# Nanobody design against Anaeromyxobacter arsenate reductase

Target, arsenate reductase from Anaeromyxobacter: MSGEYVLWFDPRCSASRRALSLLRERGVEPALRRPLEEPPSADELAALLRALGLPARAVARRDEDEYQVLRLSDRTPEAELVEALAAHPRMLERPILVAGARAVLARPPERVLELLGPP

Starting nanobody, numbered sequentially along the chain: QVQLQESGGGLVEAGGSLRLSCLGSGLGVSNWAMGWFRQAPGKEREFVASILSSGSFTNYADSVKGRFTISRDNAKNTVYLQMSSLKPEDTAVYYCAGASGGRPMVWGQGTQVTVSS

All structures and outcomes were computed predictions, with no confirmation by experiment.

## Trial 1

Two edits changed the binder's CDR2: S to Q at position 50 and L to R at position 52. S50 had rested against target L70 and hydrogen-bonded to its backbone, while L52 had contacted target L70, E83, A84 and H88. The edits severely compromised predicted affinity. The variant could not be placed reliably, perhaps because long polar side chains fitted poorly around target L70.

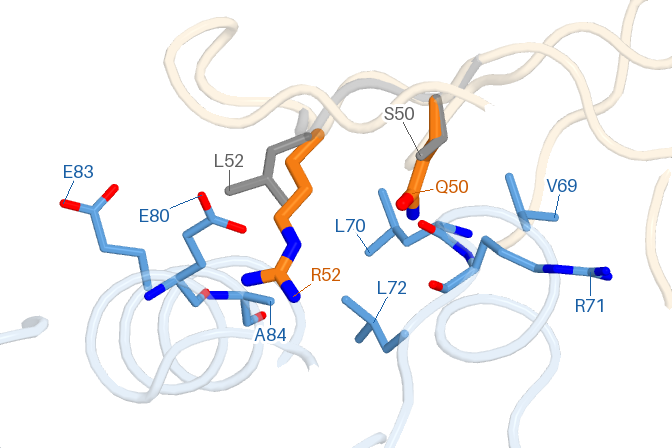
S to Q at position 50 and L to R at position 52, overlaid on the earlier pose near target L70, E83 and A84, with old side chains gray, new ones orange and target residues blue. Dashes in these pictures mark polar contacts in a single prediction; the description keeps to bonds found in a majority of the models.

## Trial 2

The edit was F to R at position 57, where the CDR2 ring had lain against target E80 and E83. Once it was introduced, the modelled interaction persisted essentially unaltered, and the starting design remained the current lead. R57 formed salt bridges with both glutamates. Losses elsewhere may have offset them: a hydrogen bond from binder S53 to target H88, and the contact of binder A99 with target V69.

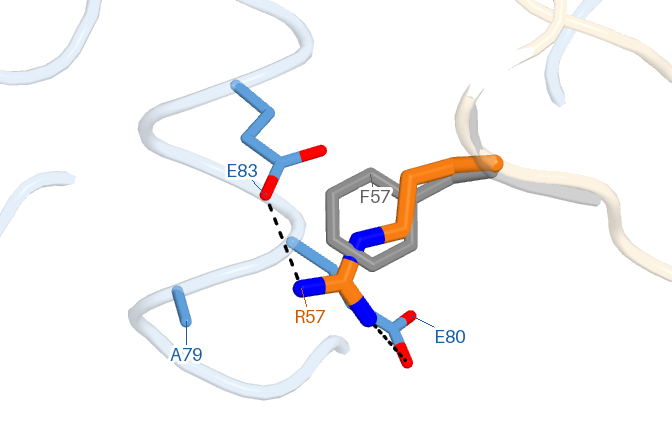
F to R at position 57, beside target E80 and E83.

## Trial 3

The same ring beside target E80 and E83 was replaced again, with F to V at position 57. The prediction was improved binding, and this variant became the current lead. V57 kept both contacts. A compact side chain may have fitted more easily, though the contacts did not explain the gain.

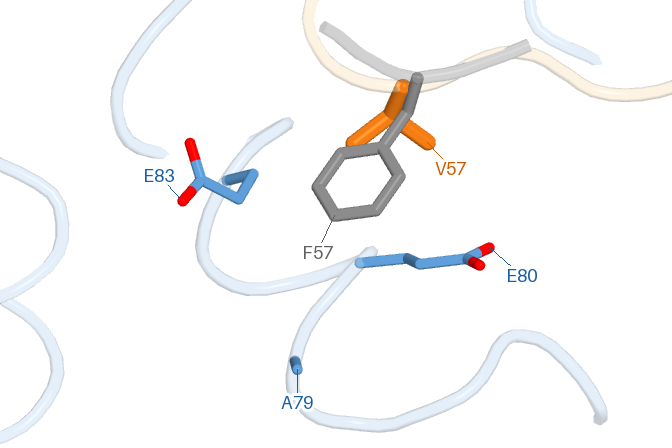
F to V at position 57, beside target E80 and E83.

## Trial 4

This trial paired A to W at position 33 in CDR1 with I to F at position 51 in CDR2. A33 had nestled among target E66, L70 and H88, while I51 had grazed target L70. The edits sharply reduced predicted affinity and were dropped. No dependable pose emerged, plausibly because tryptophan overfilled the space that alanine had occupied.

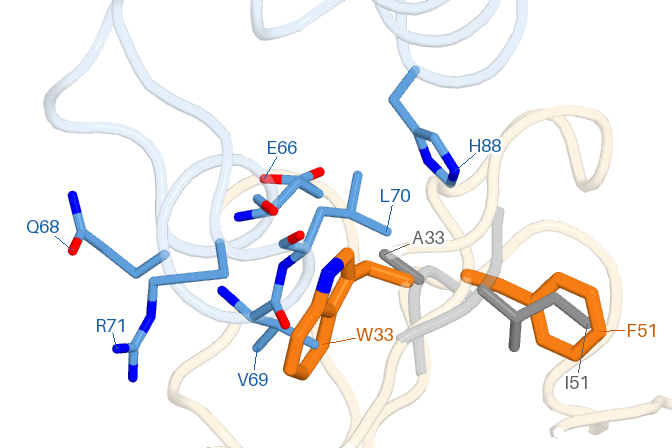
A to W at position 33 and I to F at position 51, overlaid on the earlier pose near target E66, L70 and H88.

## Trial 5

The edits were S to K at position 56 in CDR2 and R to H at position 103 in CDR3. The old residues had only brushed target E83 and D65, respectively. With both introduced, the modelled interaction strengthened, making this the current lead. Both contacts stayed marginal. Lysine's charge may have suited the acidic surroundings, but neither edit was tested alone.

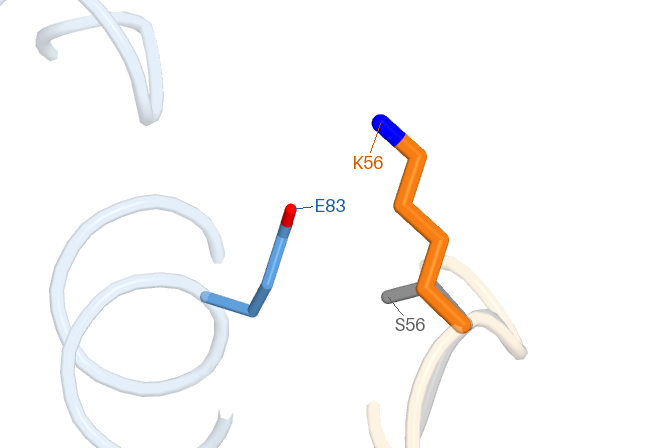
S to K at position 56, near target E83.

## Trial 6

This trial combined I to V at position 51, S to G at position 54 and, in CDR3, G to D at position 102. The old residues had lightly touched target L70, A87 and R90, respectively. The prediction was impaired binding, so the current lead stood.

D102 formed a salt bridge with target R90 and binder L52 reached target A87, while V51 stayed peripheral and G54 had no consistent contact. However, binder V57 left target E80 and E83, and binder N59 lost its hydrogen bond to the target L70 backbone. These CDR2 losses probably outweighed the gains.

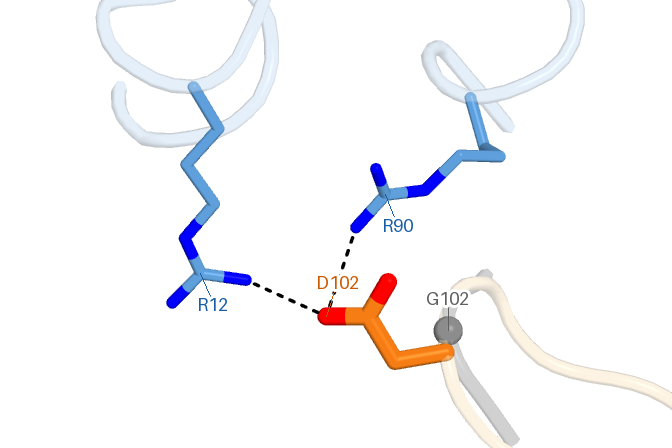
G to D at position 102, near target R12 and R90.

## Trial 7

The edits were A to F at position 33, S to Y at position 50 and S to G at position 100. A33 had met target E66, L70 and H88, S50 had bonded to the target L70 backbone, and S100 had skimmed target E66. The set greatly compromised predicted affinity and was discarded. Placement was uncertain, possibly because two new rings crowded target L70.

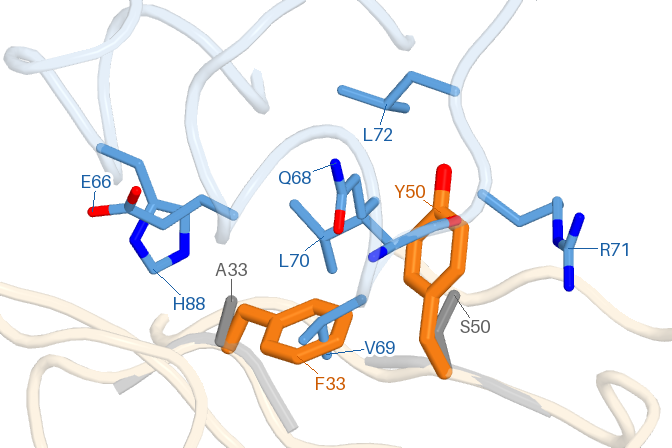
A to F at position 33 and S to Y at position 50, overlaid on the earlier pose near target E66, L70 and H88.

## Trial 8

This trial made M to W at position 34, S to M at position 50 and M to Y at position 105. M34 had grazed target V69, and S50 had held target L70. M105 had contacted target D65 and V69, its backbone hydrogen-bonding to the former. Once the edits were introduced, the modelled interaction weakened greatly, and none was kept.

The binder adopted a different pose. M50 met target E114, Y105 hydrogen-bonded to that glutamate and lay against target P108 and R111, and W34 made no stable contact. The added bulk may have disfavored the original site.

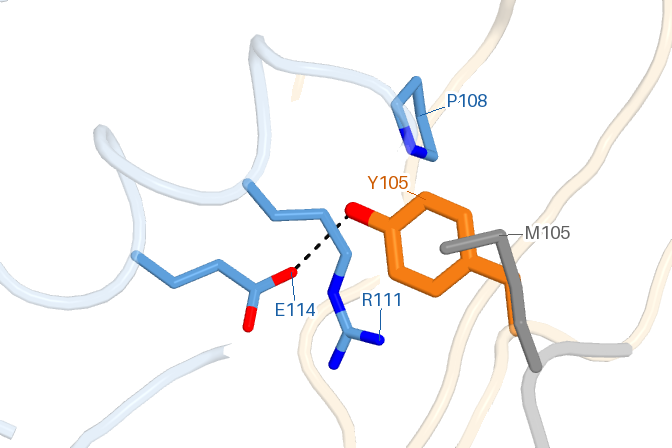
M to Y at position 105, near target P108, R111 and E114, with the old binder overlaid on the variant's pose.

## Trial 9

The edits were W to Y at position 32, L to I at position 52 and M to A at position 105. W32 had brushed target H88, L52 had contacted target L70, E83 and A84, and M105 had met target D65 and V69. The prediction was improved binding, and the variant became the current lead.

I52 kept leucine's contacts and added target A87 and H88. A105 gave up target V69 but retained its contact and backbone hydrogen bond with target D65, while Y32 remained marginal. Isoleucine's branching may have fitted better, although its contribution was not isolated.

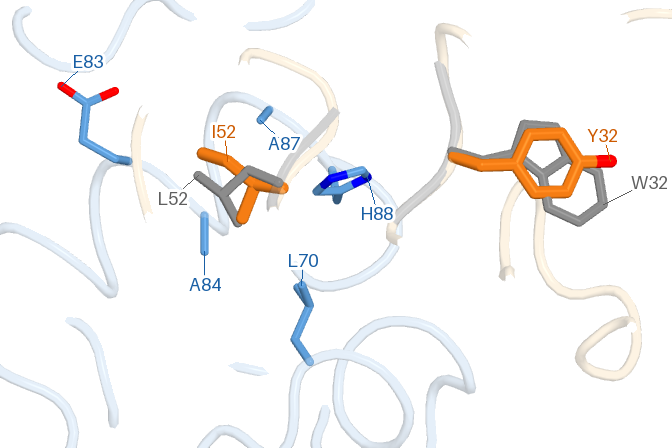
L to I at position 52 and W to Y at position 32, near target L70, A87 and H88.

## Trial 10

This trial paired A to H at position 33 with G to F at position 101. A33 had sat against target E66, L70 and H88, and the G101 backbone had hydrogen-bonded to target E66. The pair severely compromised predicted affinity and was dropped. No reliable pose was found; crowding at position 33 or lost CDR3 flexibility could have been responsible.

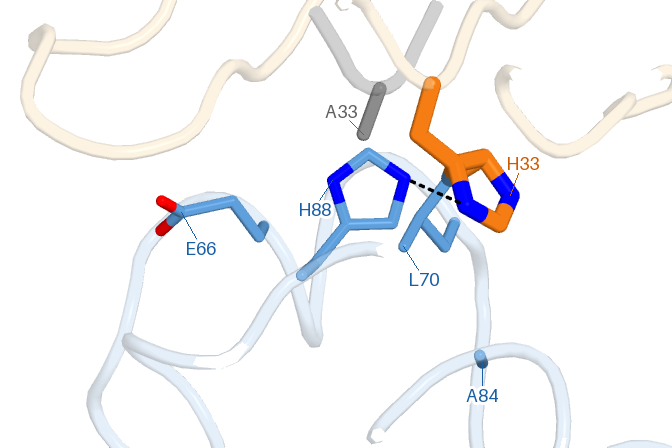
A to H at position 33, near target E66, L70 and H88.

## Trial 11

The edits were S to G at position 50 and A to T at position 99. S50 had bonded to the target L70 backbone, and A99 in CDR3 had contacted target D65, E66 and V69. With both introduced, the modelled interaction remained about the same, and the current lead stood.

T99 kept alanine's contacts, G50 lost the hydrogen bond, and binder F47 gained contact with target L70. Binder G101 and A105 lost their backbone bonds to target E66 and D65. The new packing may have compensated.

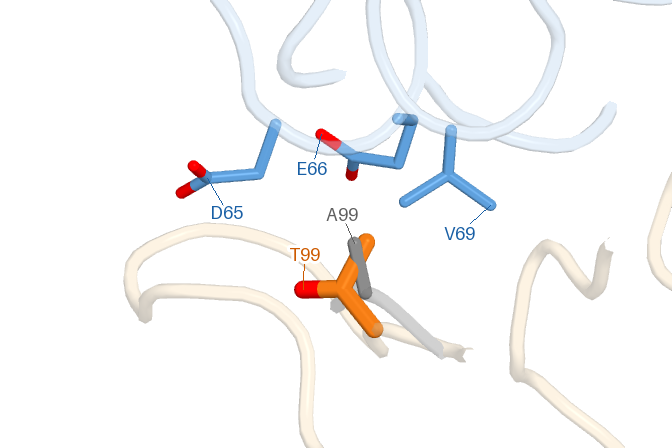
A to T at position 99, near target D65, E66 and V69.

## Trial 12

The edit was K to R at position 56, where lysine had just reached target E83. The prediction was essentially unaltered binding, so K56 stayed. R56 formed a salt bridge with target E83, perhaps worth little because pairing charges sacrifices their hydration.

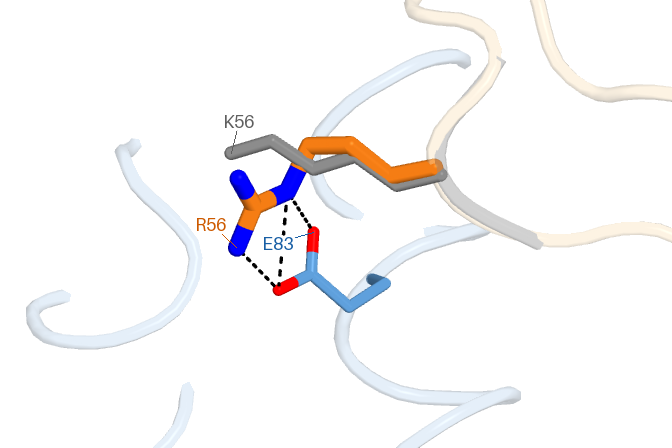
K to R at position 56, beside target E83.

## Trial 13

This trial made I to A at position 52 and A to G at position 99. I52 had spanned target L70, E83, A84, A87 and H88, and A99 had met target D65, E66 and V69. The edits sharply lowered predicted affinity and were discarded.

A52 retained only target L70, and G99 merely grazed its former partners. Binder A33 and S50 gained contacts with target V69, as did binder S53 with target A87, but these apparently could not replace the lost packing.

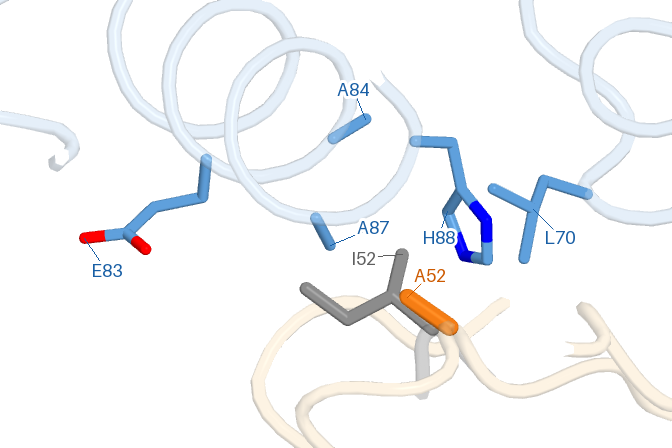
I to A at position 52, near target L70, E83, A84, A87 and H88.

## Trial 14

The edits were I to L at position 52, V to I at position 57 and S to P at position 100. I52 had bridged target L70 and the E83 to H88 stretch, V57 had met target E80 and E83, and S100 had skimmed target E66. Once they were introduced, the modelled interaction weakened greatly, and the current lead stood.

L52 lacked the target H88 contact, while I57 and P100 kept their predecessors' partners. So small a change explained little, especially as earlier leads had carried leucine. Proline may have strained CDR3.

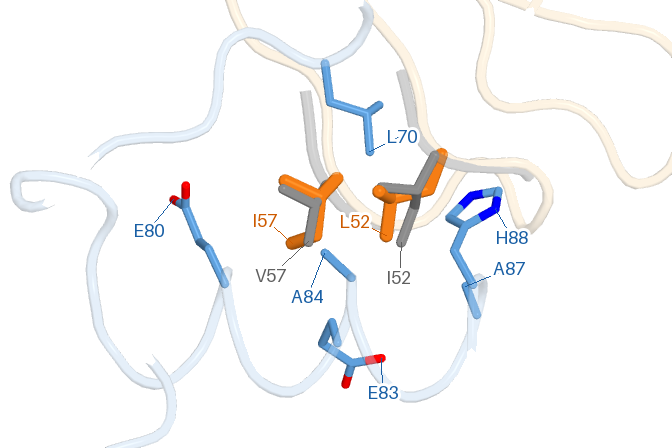
I to L at position 52 and V to I at position 57, near target L70, E80, E83 and H88.

## Trial 15

This trial combined G to Y at position 35, I to L at position 51 and A to F at position 97. G35 and A97 had lightly touched target V69, as I51 had target L70. The prediction was severely impaired binding, and nothing was carried forward. The pose was unresolved, possibly because the rings took up room needed by target V69.

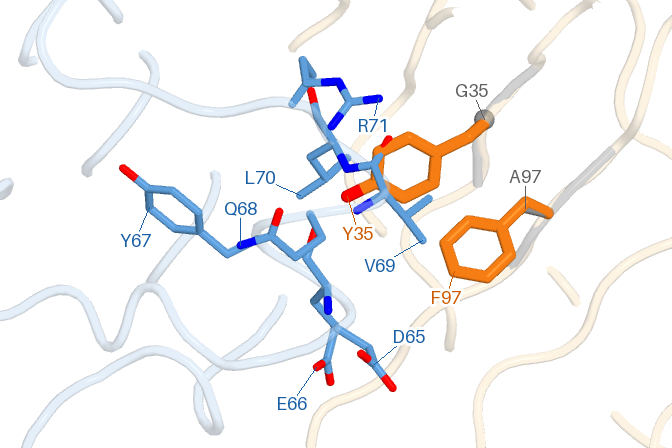
G to Y at position 35 and A to F at position 97, overlaid on the earlier pose near target V69 and L70.

## Trial 16

The edit was S to A at position 53, whose backbone had hydrogen-bonded to target H88. It left predicted affinity about the same and was not adopted. A53 kept that bond, suggesting that the hydroxyl was dispensable.

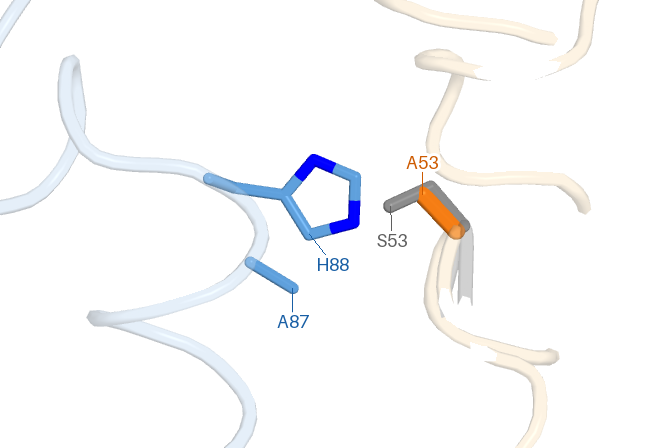
S to A at position 53, beside target A87 and H88.

## Final design and what the predictions favored

The best design came from trial 9: QVQLQESGGGLVEAGGSLRLSCLGSGLGVSNYAMGWFRQAPGKEREFVASIISSGKVTNYADSVKGRFTISRDNAKNTVYLQMSSLKPEDTAVYYCAGASGGHPAVWGQGTQVTVSS

Its predicted binding was far better than the starting design's. It carried Y32, I52, K56, V57, H103 and A105, accumulated in trials 3, 5 and 9.

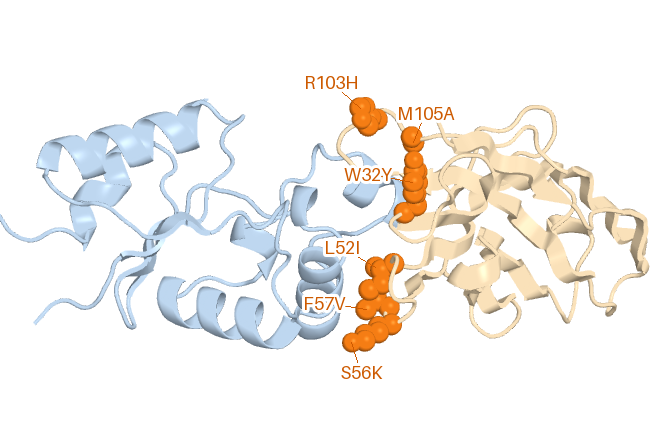
The final complex, with the target pale blue, the binder pale orange and side chains that differ from the start as orange spheres.

The predictions favored compact side chains against this largely helical site. Binder A33 and I52 fitted against target L70 and H88, with isoleucine also covering target E83, A84 and A87. Beside target E80 and E83, valine was preferred to phenylalanine or arginine at position 57. Binder S50 and N59 hydrogen-bonded to the target backbone around L70, and framework F37 and F47 met target V69 and R71. In CDR3, a small A99 and the backbones of G101 and A105 engaged target D65 and E66.

The predictions argued against bulk at binder positions 33, 35, 50 and 97, and against trimming 52 and 99 together, although all that evidence came from combined edits. New salt bridges brought no clear predicted gain despite the site's many charges, so close fit appeared to matter more than charge pairing.